# Editing a nanobody against a DUF1878 domain-containing protein

The target is a DUF1878 domain-containing protein from an unclassified Exiguobacterium.

Target sequence: MQKELELLKYQITLLKQMVNIDEMPFNDFLIDHDISKEQHKWIIDVMKILNYRFSYVKDSTDDYYNSVTDQFLEDYQFTGIDFNQFFEIKLPTFKEFDAVISKNLPADMENLYILTVMKNQKMFKELCTHLIDDSKN

Starting nanobody, numbered sequentially along its chain: QVQLQESGGGLVQAGGSLRLSCAVSGIVFEIDNMYWYRQAPGKQRELVAIISENGSAKYADSAKGRFTISRDNTKNTVYLQMDNLKPEDTAVYYCNADDDYGMYWGQGTQVTVSS

Predicted starting complex, target first:
Amino acid sequence: MQKELELLKYQITLLKQMVNIDEMPFNDFLIDHDISKEQHKWIIDVMKILNYRFSYVKDSTDDYYNSVTDQFLEDYQFTGIDFNQFFEIKLPTFKEFDAVISKNLPADMENLYILTVMKNQKMFKELCTHLIDDSKN
Amino acid sequence: QVQLQESGGGLVQAGGSLRLSCAVSGIVFEIDNMYWYRQAPGKQRELVAIISENGSAKYADSAKGRFTISRDNTKNTVYLQMDNLKPEDTAVYYCNADDDYGMYWGQGTQVTVSS
């Protein structure tokens, strides 16, 4: 077990040398911080909700959005987090992002850096730019 | 690796129609949402339409009533039917898709609407 784990870690290091990490900074972040598959999905699902809210043209009775938030609740109701304000359609803030995303990530995570690496990998670019700018307020 | 390929752009007279297509290849996970964005010169990129895996769609105000987003899940292809085109619709149109673990962009296709 320990010997097999160390071999895998060595092989991962070799694979990282074979790819252009500068083009994949979010994936590099995930590897470097030992982010689990479940935590990875959590990051993406939070960003999807915020991206919908950020890109949204007014209509709070949107059946599409209701189906998205219902699925989100089904997936994350186990956390005990109250998502009611998180689902409200208004411009997202960094404080809100920081508070919500931290609930299912390792302690002492630099959440502003998550936005930076996602932006640099062209993921949710406009949302990330907005949240980074909002963090300066 | 996931790749998105747009097609169907071009030059059209005002009042005309175009149909954009975008095929997603190299899929590892099921594609969740598919999107069309556009960016006019000197403007910020803006969302035009979203379609979910179950076919639920949402449109920006500028697209409502003129544009129709649709998808074929068996081909992992999204379409944008654009009718009654106006010069202000001139932009590069981008296909976008996400899954549980990533977000992927196409290279864009130019749509030019002449008066």

All structures here are computer models, and the effects on binding are predicted from them, not measured.

## Round 1: Asp32Ala/Ser56Arg/Asp100Gln

Q: In the binder, Asp32 of CDR1 forms a salt bridge with target Lys48, and Ser56 of CDR2 grazes target Tyr64. Asp100 of CDR3 rests against target Lys41, near the like-charged target Asp45. What does Asp32Ala/Ser56Arg/Asp100Gln do?

A: It is predicted to be strongly deleterious, so the starting design remains the reference. No reliable bound arrangement emerges. Removing two acidic groups beside target lysines may cost electrostatic attraction, though the three edits cannot be separated.

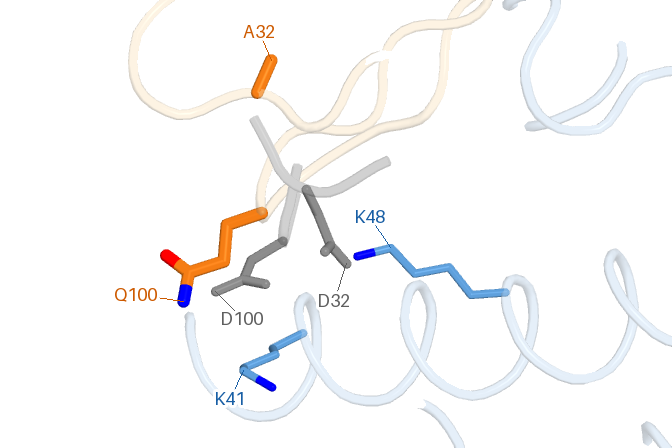
Asp100Gln and Asp32Ala near target Lys41 and Lys48, with old side chains gray, new ones orange and target residues blue. Each close-up shows one of several predicted models, with close polar atoms joined by dashes; the text goes by what most predictions agree on, which may be fewer bonds.

## Round 2: Ser56Asp/Tyr101Trp

Q: Binder Tyr101, in CDR3, lies against the target's helical Lys37, His40 and Lys41 and makes a backbone hydrogen bond to His40. Binder Ser56 only brushes target Tyr64. How does Ser56Asp/Tyr101Trp fare?

A: The pair is predicted to be deleterious and is dropped. Both new residues keep the old contacts, which therefore do not explain the decline.

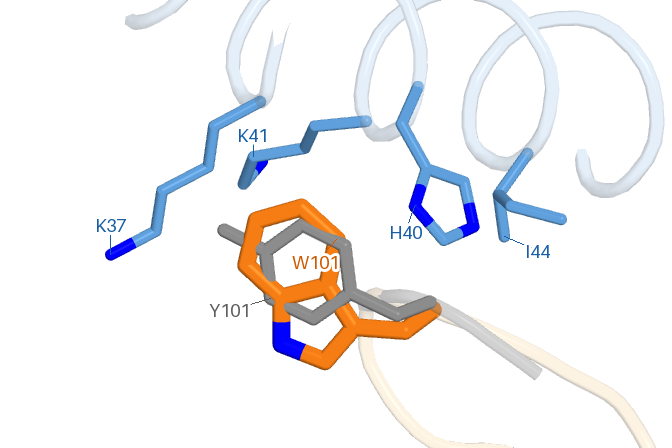
Tyr101Trp beside target Lys37, His40, Lys41 and Ile44.

## Round 3: Val28Ile/Ser56Asn/Met103Gln

Q: On the binder, Val28 of CDR1 has no lasting target contact, Ser56 skims target Tyr64, and Met103 of CDR3 leans on the target's loop residues Met123 and Phe124. What follows from Val28Ile/Ser56Asn/Met103Gln?

A: The combination is predicted to be beneficial, and all three edits enter the reference. Gln103 keeps the packing and adds a hydrogen bond to the backbone of target Phe124. Asn56 lightly touches target Tyr64 and Ser67, while Ile28 finds no steady partner. Glutamine plausibly helps by combining methionine's reach with an amide suited to an exposed loop backbone, but its effect is not isolated.

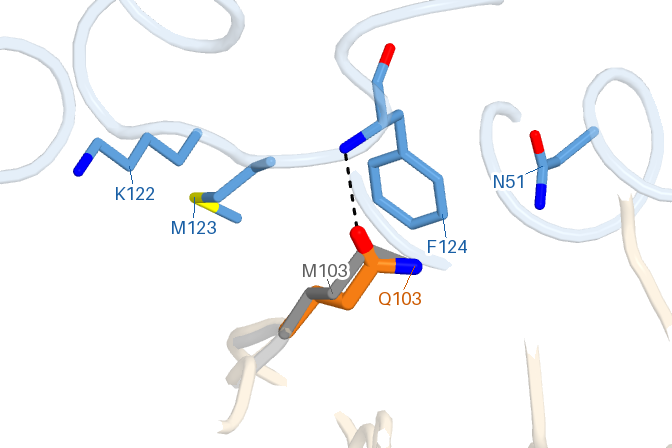
Met103Gln with target Asn51, Lys122, Met123 and Phe124.

## Round 4: Phe29Gln/Tyr101Leu

Q: Binder Phe29, in CDR1, makes no consistent target contact, whereas Tyr101 sits against target Lys37, His40 and Lys41. What is expected of Phe29Gln/Tyr101Leu?

A: A deleterious effect is predicted, and the reference stands. Leu101 retains those neighbors and the backbone hydrogen bond, Gln29 just reaches target Lys37, and binder Ile50 gains packing against target Tyr56. These contacts show no obvious loss, though leucine may fit the helix surface less well than tyrosine.

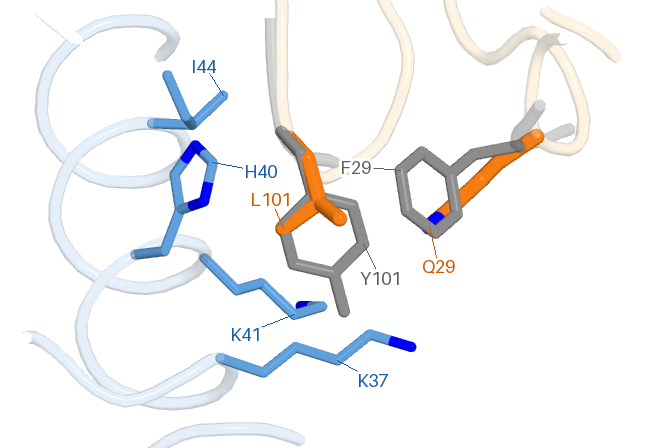
Tyr101Leu and Phe29Gln near target Lys37, His40, Lys41 and Ile44.

## Round 5: Ala57Thr/Asp100Leu

Q: Binder Ala57, in CDR2, grazes target Tyr64. Binder Asp100 has both the positive Lys41 and the negative Asp45 of the target nearby. Does Ala57Thr/Asp100Leu help or hurt?

A: It is predicted to be strongly deleterious and is not kept. The binder can no longer be placed with confidence. If the edit at 100 is responsible, aspartate's attraction to this lysine-rich surface may outweigh its repulsion from target Asp45.

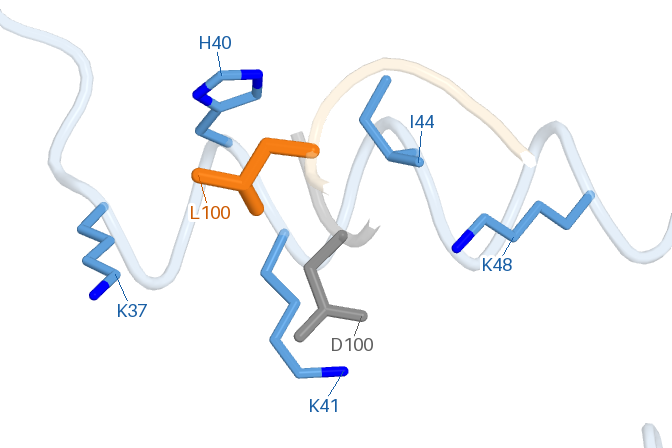
Asp100Leu among target Lys37, His40, Lys41, Ile44 and Lys48.

## Round 6: Ala57Thr/Asp100Leu/Gln103Met

Q: Binder Ala57 brushes target Tyr64, Asp100 meets target Lys41, and Gln103 contacts target Met123 and Phe124, hydrogen bonding to the latter's backbone. What happens with Ala57Thr/Asp100Leu/Gln103Met?

A: Again the prediction is strongly deleterious, with no dependable binding geometry, and the reference is unchanged. Restoring methionine, whose side chain lacks the hydrogen-bonding amide, does not rescue the other two edits.

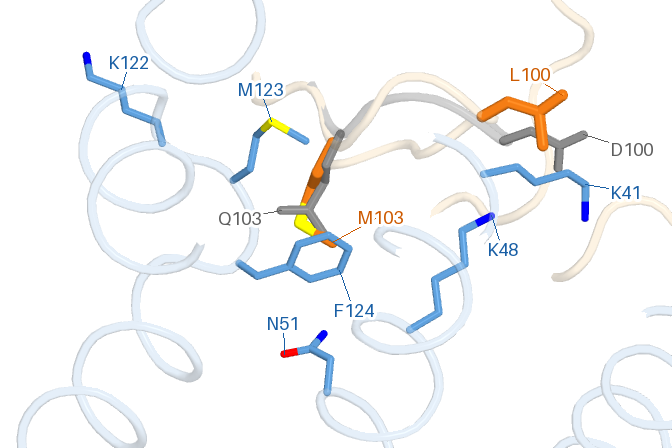
Asp100Leu and Gln103Met, laid onto the reference pose, near target Lys41, Lys48, Met123 and Phe124.

## Round 7: Tyr59Glu/Asp100Leu/Tyr101Leu

Q: Binder Tyr59, in CDR2, has a glancing contact with target Tyr56, while Asp100 and Tyr101 together cover target Lys37, His40 and Lys41. How does Tyr59Glu/Asp100Leu/Tyr101Leu compare with the reference?

A: Predicted to be strongly deleterious, it is set aside. Leu100 takes over the packing against target Lys37 and the backbone hydrogen bond to His40 while still meeting Lys41. Leu101 merely skims target Asn27 and His40, and Glu59 still grazes target Tyr56. Binder Asp99 loses its backbone hydrogen bond to target Lys48, and binder Ile50 leaves target Tyr52. CDR3 seems to have slipped along the helix, disturbing other parts of the interface.

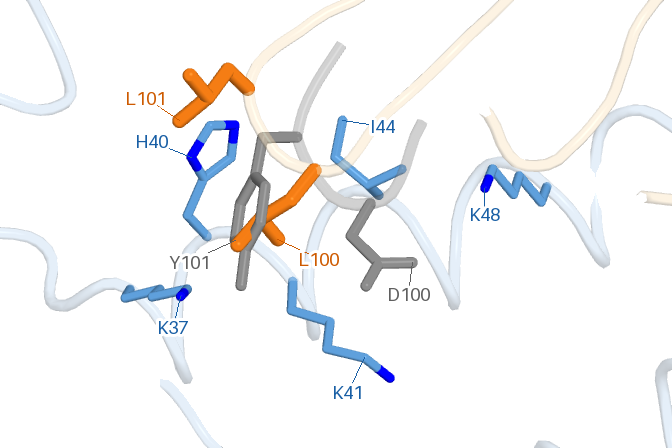
Tyr101Leu and Asp100Leu with target Lys37, His40, Lys41, Ile44 and Lys48.

## Round 8: Ile28Asp/Ala57Thr/Asp100Leu

Q: Binder Ile28 has no regular target partner, Ala57 lightly touches target Tyr64, and Asp100 rests on target Lys41. What does Ile28Asp/Ala57Thr/Asp100Leu bring?

A: The reference holds, as this set is predicted to be strongly deleterious. Contacts at 28 and 57 are unchanged, but Leu100 makes only faint contact with target Lys41, Ile44 and Lys48. The likely problem is that a hydrocarbon side chain offers the lysines no complementary charge.

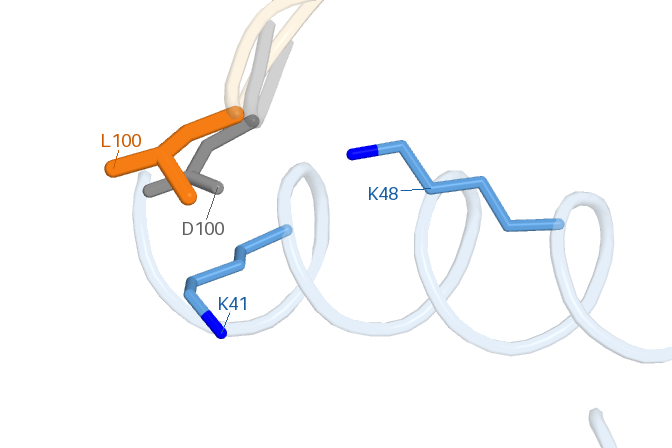
Asp100Leu beside target Lys41 and Lys48.

## Round 9: Ile50Asn/Tyr59Phe/Tyr101Val

Q: Binder Ile50, in CDR2, nestles against target Tyr52 and Tyr64. Binder Tyr59 grazes target Tyr56, and Tyr101 lies on target Lys37, His40 and Lys41. What is the effect of Ile50Asn/Tyr59Phe/Tyr101Val?

A: It is predicted to be strongly deleterious and is discarded. The binder docks differently, and neither Asn50 nor Phe59 holds a steady contact. Val101 meets target His40, Lys41 and Ile44 without the backbone hydrogen bond. Polar asparagine probably suits the two aromatic rings poorly, although the smaller residue at 101 could also drive the shift.

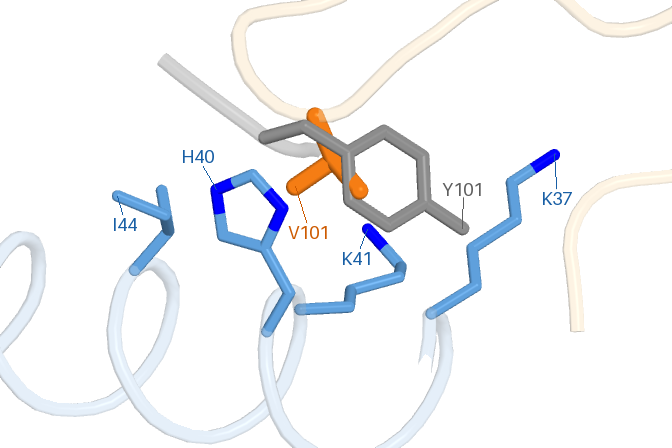
Tyr101Val near target Lys37, His40, Lys41 and Ile44.

## Round 10: Glu53Arg/Gly55Arg

Q: Neither Glu53 nor Gly55, both in the binder's CDR2, touches the target consistently. What does adding positive charge through Glu53Arg/Gly55Arg do?

A: The pair is predicted to be about neutral and is not carried forward. Neither arginine engages the target steadily, which probably explains the tolerance. Elsewhere, binder Arg45 loses its packing against target Glu126 with little apparent net cost.

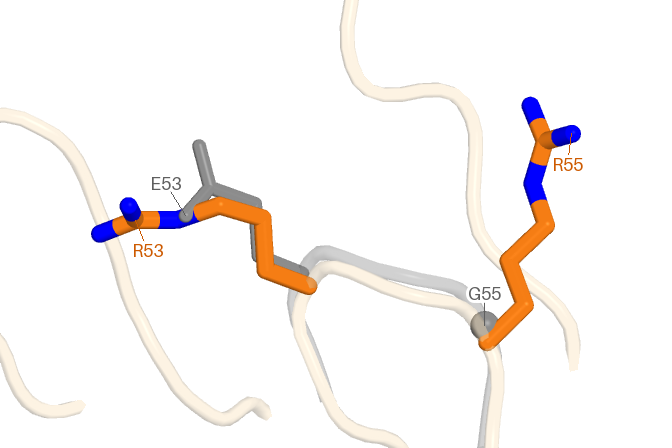
Glu53Arg and Gly55Arg, with no target residue near enough to be drawn.

## Round 11: Asn56Tyr/Asp100Gln/Tyr101Leu

Q: Binder Asn56 brushes target Tyr64 and Ser67, while Asp100 and Tyr101 meet the target helix around Lys41. How does Asn56Tyr/Asp100Gln/Tyr101Leu turn out?

A: A strongly deleterious effect is predicted, with no trustworthy pose, so the reference stays. Designs with glutamine at 100 fare poorly, as do those with leucine. This suggests that polarity cannot replace the negative charge, though other edits accompany each case.

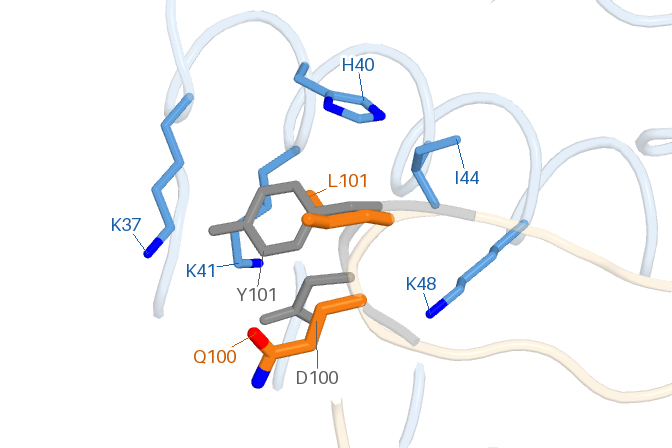
Tyr101Leu and Asp100Gln beside target Lys37, His40, Lys41, Ile44 and Lys48.

## Round 12: Tyr101Leu/Gln103Met

Q: Binder Tyr101 contacts target Lys37, His40 and Lys41, and Gln103 engages target Met123 and Phe124. What results from Tyr101Leu/Gln103Met?

A: Together they are predicted to be strongly deleterious, and neither is kept. Leu101 retains its backbone hydrogen bond but loses target Lys41. Met103 touches only target Phe124, without a hydrogen bond. Binder Asp100 is no longer close to target Asp45, but any relief is insufficient. The decline exceeds that of round 4, which also has Leu101, supporting a role for Gln103, although those variants differ at 29 too.

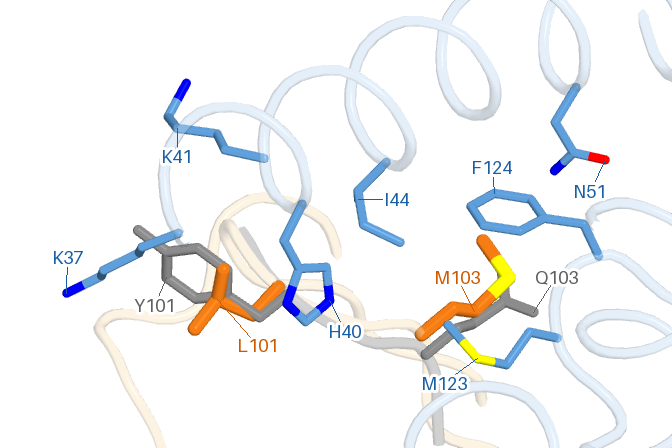
Tyr101Leu and Gln103Met with target Lys37, His40, Lys41, Met123 and Phe124.

## Round 13: Ala57Val/Tyr101Arg

Q: Binder Ala57 skims target Tyr64, and Tyr101 rests among target Lys37, His40 and Lys41. What is predicted for Ala57Val/Tyr101Arg?

A: The prediction is strongly deleterious, leaving the reference in place. Val57 keeps the light contact. Arg101 maintains packing and the backbone hydrogen bond at target His40 but brings positive charge near target Lys37. The binder's framework also loses three contacts: Arg45 packing with target Glu126, Leu47 packing with target Ser55, and the Trp105 hydrogen bond to the backbone of target Lys122. Charge repulsion may be unseating the wider interface.

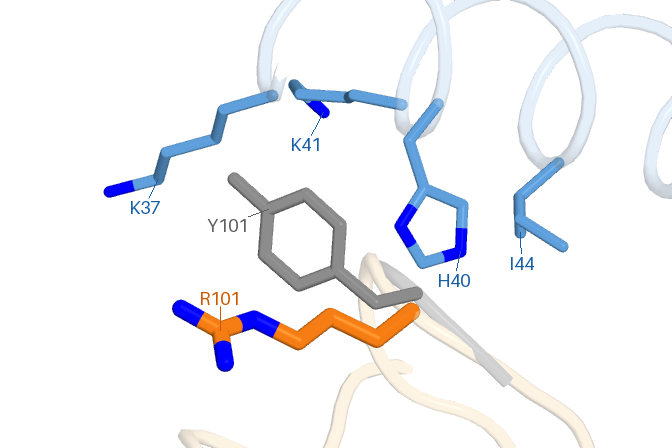
Tyr101Arg among target Lys37, His40, Lys41 and Ile44.

## Round 14: Asp100Tyr/Tyr101Gln

Q: Binder Asp100 and Tyr101 both touch target Lys41, and Tyr101 also reaches target Lys37 and His40. What if Asp100Tyr/Tyr101Gln moves the aromatic ring one position earlier?

A: The move is predicted to be strongly deleterious and is not adopted. No well-defined complex is available to explain it, but the result fits a preference for aspartate at 100 and tyrosine at 101.

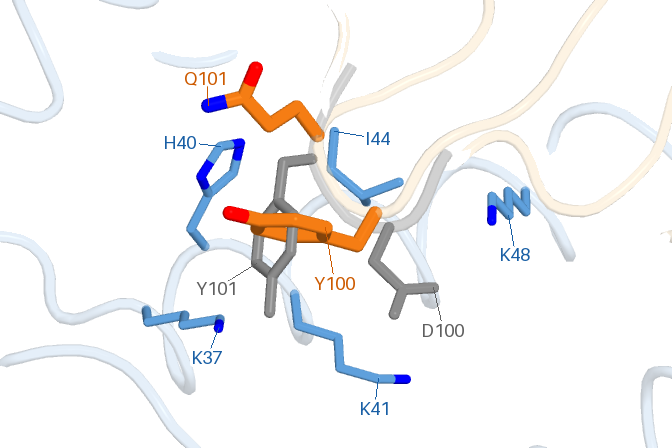
Tyr101Gln and Asp100Tyr near target Lys37, His40, Lys41, Ile44 and Lys48.

## Round 15: Lys58Tyr/Asp98Trp/Asp99Glu

Q: Binder Lys58, in CDR2, lies against target Tyr52, Tyr56, Asp62 and Tyr64 and forms salt bridges with target Asp59 and Asp62. In CDR3, Asp98 meets target Lys48 through packing and a salt bridge, and Asp99 adds a backbone hydrogen bond to it. How does Lys58Tyr/Asp98Trp/Asp99Glu fare?

A: This trio is predicted to be strongly deleterious, and the reference remains. The binder's placement becomes uncertain. Neutral aromatic residues cannot form the salt bridges at 58 and 98, a likely cause, although the share of each edit is unknown.

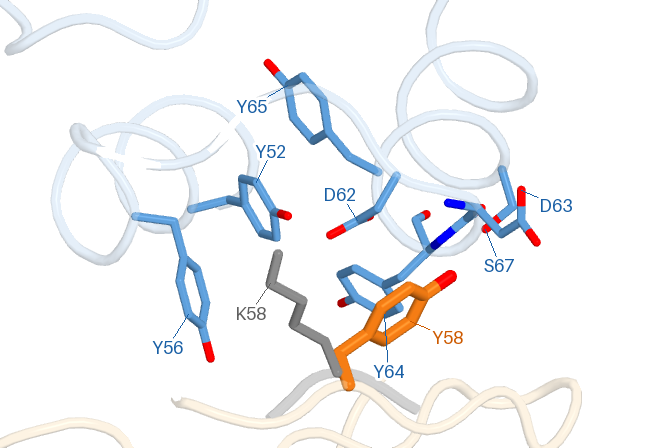
Lys58Tyr, laid onto the reference pose, with target residues including Tyr52, Tyr56, Asp62 and Tyr64.

## Round 16: Phe29Tyr/Ala57Thr

Q: Binder Phe29 has no stable target contact, and Ala57 grazes target Tyr64. What does Phe29Tyr/Ala57Thr do?

A: It is predicted to be beneficial, and both edits join the reference. Tyr29 just reaches target Lys37, while Thr57 keeps the faint contact with target Tyr64. These contacts explain little, since Gln29 also reaches that lysine in round 4. Thr57 is evidently tolerated here, which points to Asp100Leu as the likelier liability in rounds 5, 6 and 8.

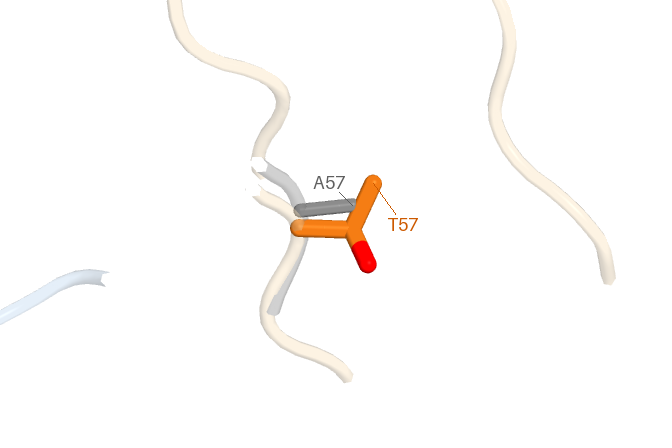
Ala57Thr, with no target residue close enough to be drawn.

## The final design

The best design carries Val28Ile/Ser56Asn/Met103Gln from round 3 and Phe29Tyr/Ala57Thr from round 16. Relative to the start, these edits together are predicted to be strongly beneficial, and the interface is modelled with confidence.

Final sequence: QVQLQESGGGLVQAGGSLRLSCAVSGIIYEIDNMYWYRQAPGKQRELVAIISENGNTKYADSAKGRFTISRDNTKNTVYLQMDNLKPEDTAVYYCNADDDYGQYWGQGTQVTVSS

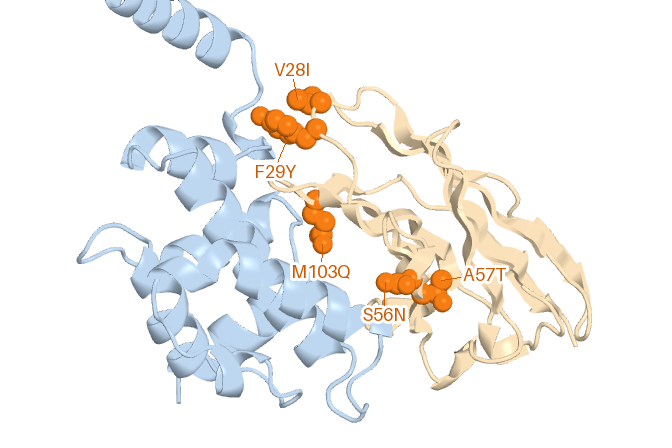
The whole final complex, with the target pale blue, the binder pale orange and side chains that differ from the start as orange spheres.

## What this target wants from a binder

Along the target's lysine-rich helix, the predictions favor acidic binder residues. Asp32 and Asp98 form salt bridges with target Lys48, Asp99 adds a backbone hydrogen bond, and Asp100 rests on target Lys41. Beside them, designs with Tyr101 outperform those with tryptophan, leucine, valine, arginine or glutamine there.

At target Tyr52, Tyr56 and Tyr64, the models favor a hydrophobic residue such as binder Ile50, along with Lys58, whose long chain meets the rings while its charge pairs with target Asp59 and Asp62. Binder Asn33 hydrogen bonds to target Tyr64. On the target loop from Lys122 to Phe124, binder Gln103 and Trp105 hydrogen bond to the backbone, while binder Arg45 pairs with nearby target Glu126.

The predictions argue against removing the charges at binder positions 32, 58, 98 and 100, making 50 polar, or replacing Tyr101. They leave more freedom at 28, 29, 53, 55, 56 and 57, which touch the target lightly or not at all. Because every round combines edits, these single-position preferences remain inferences.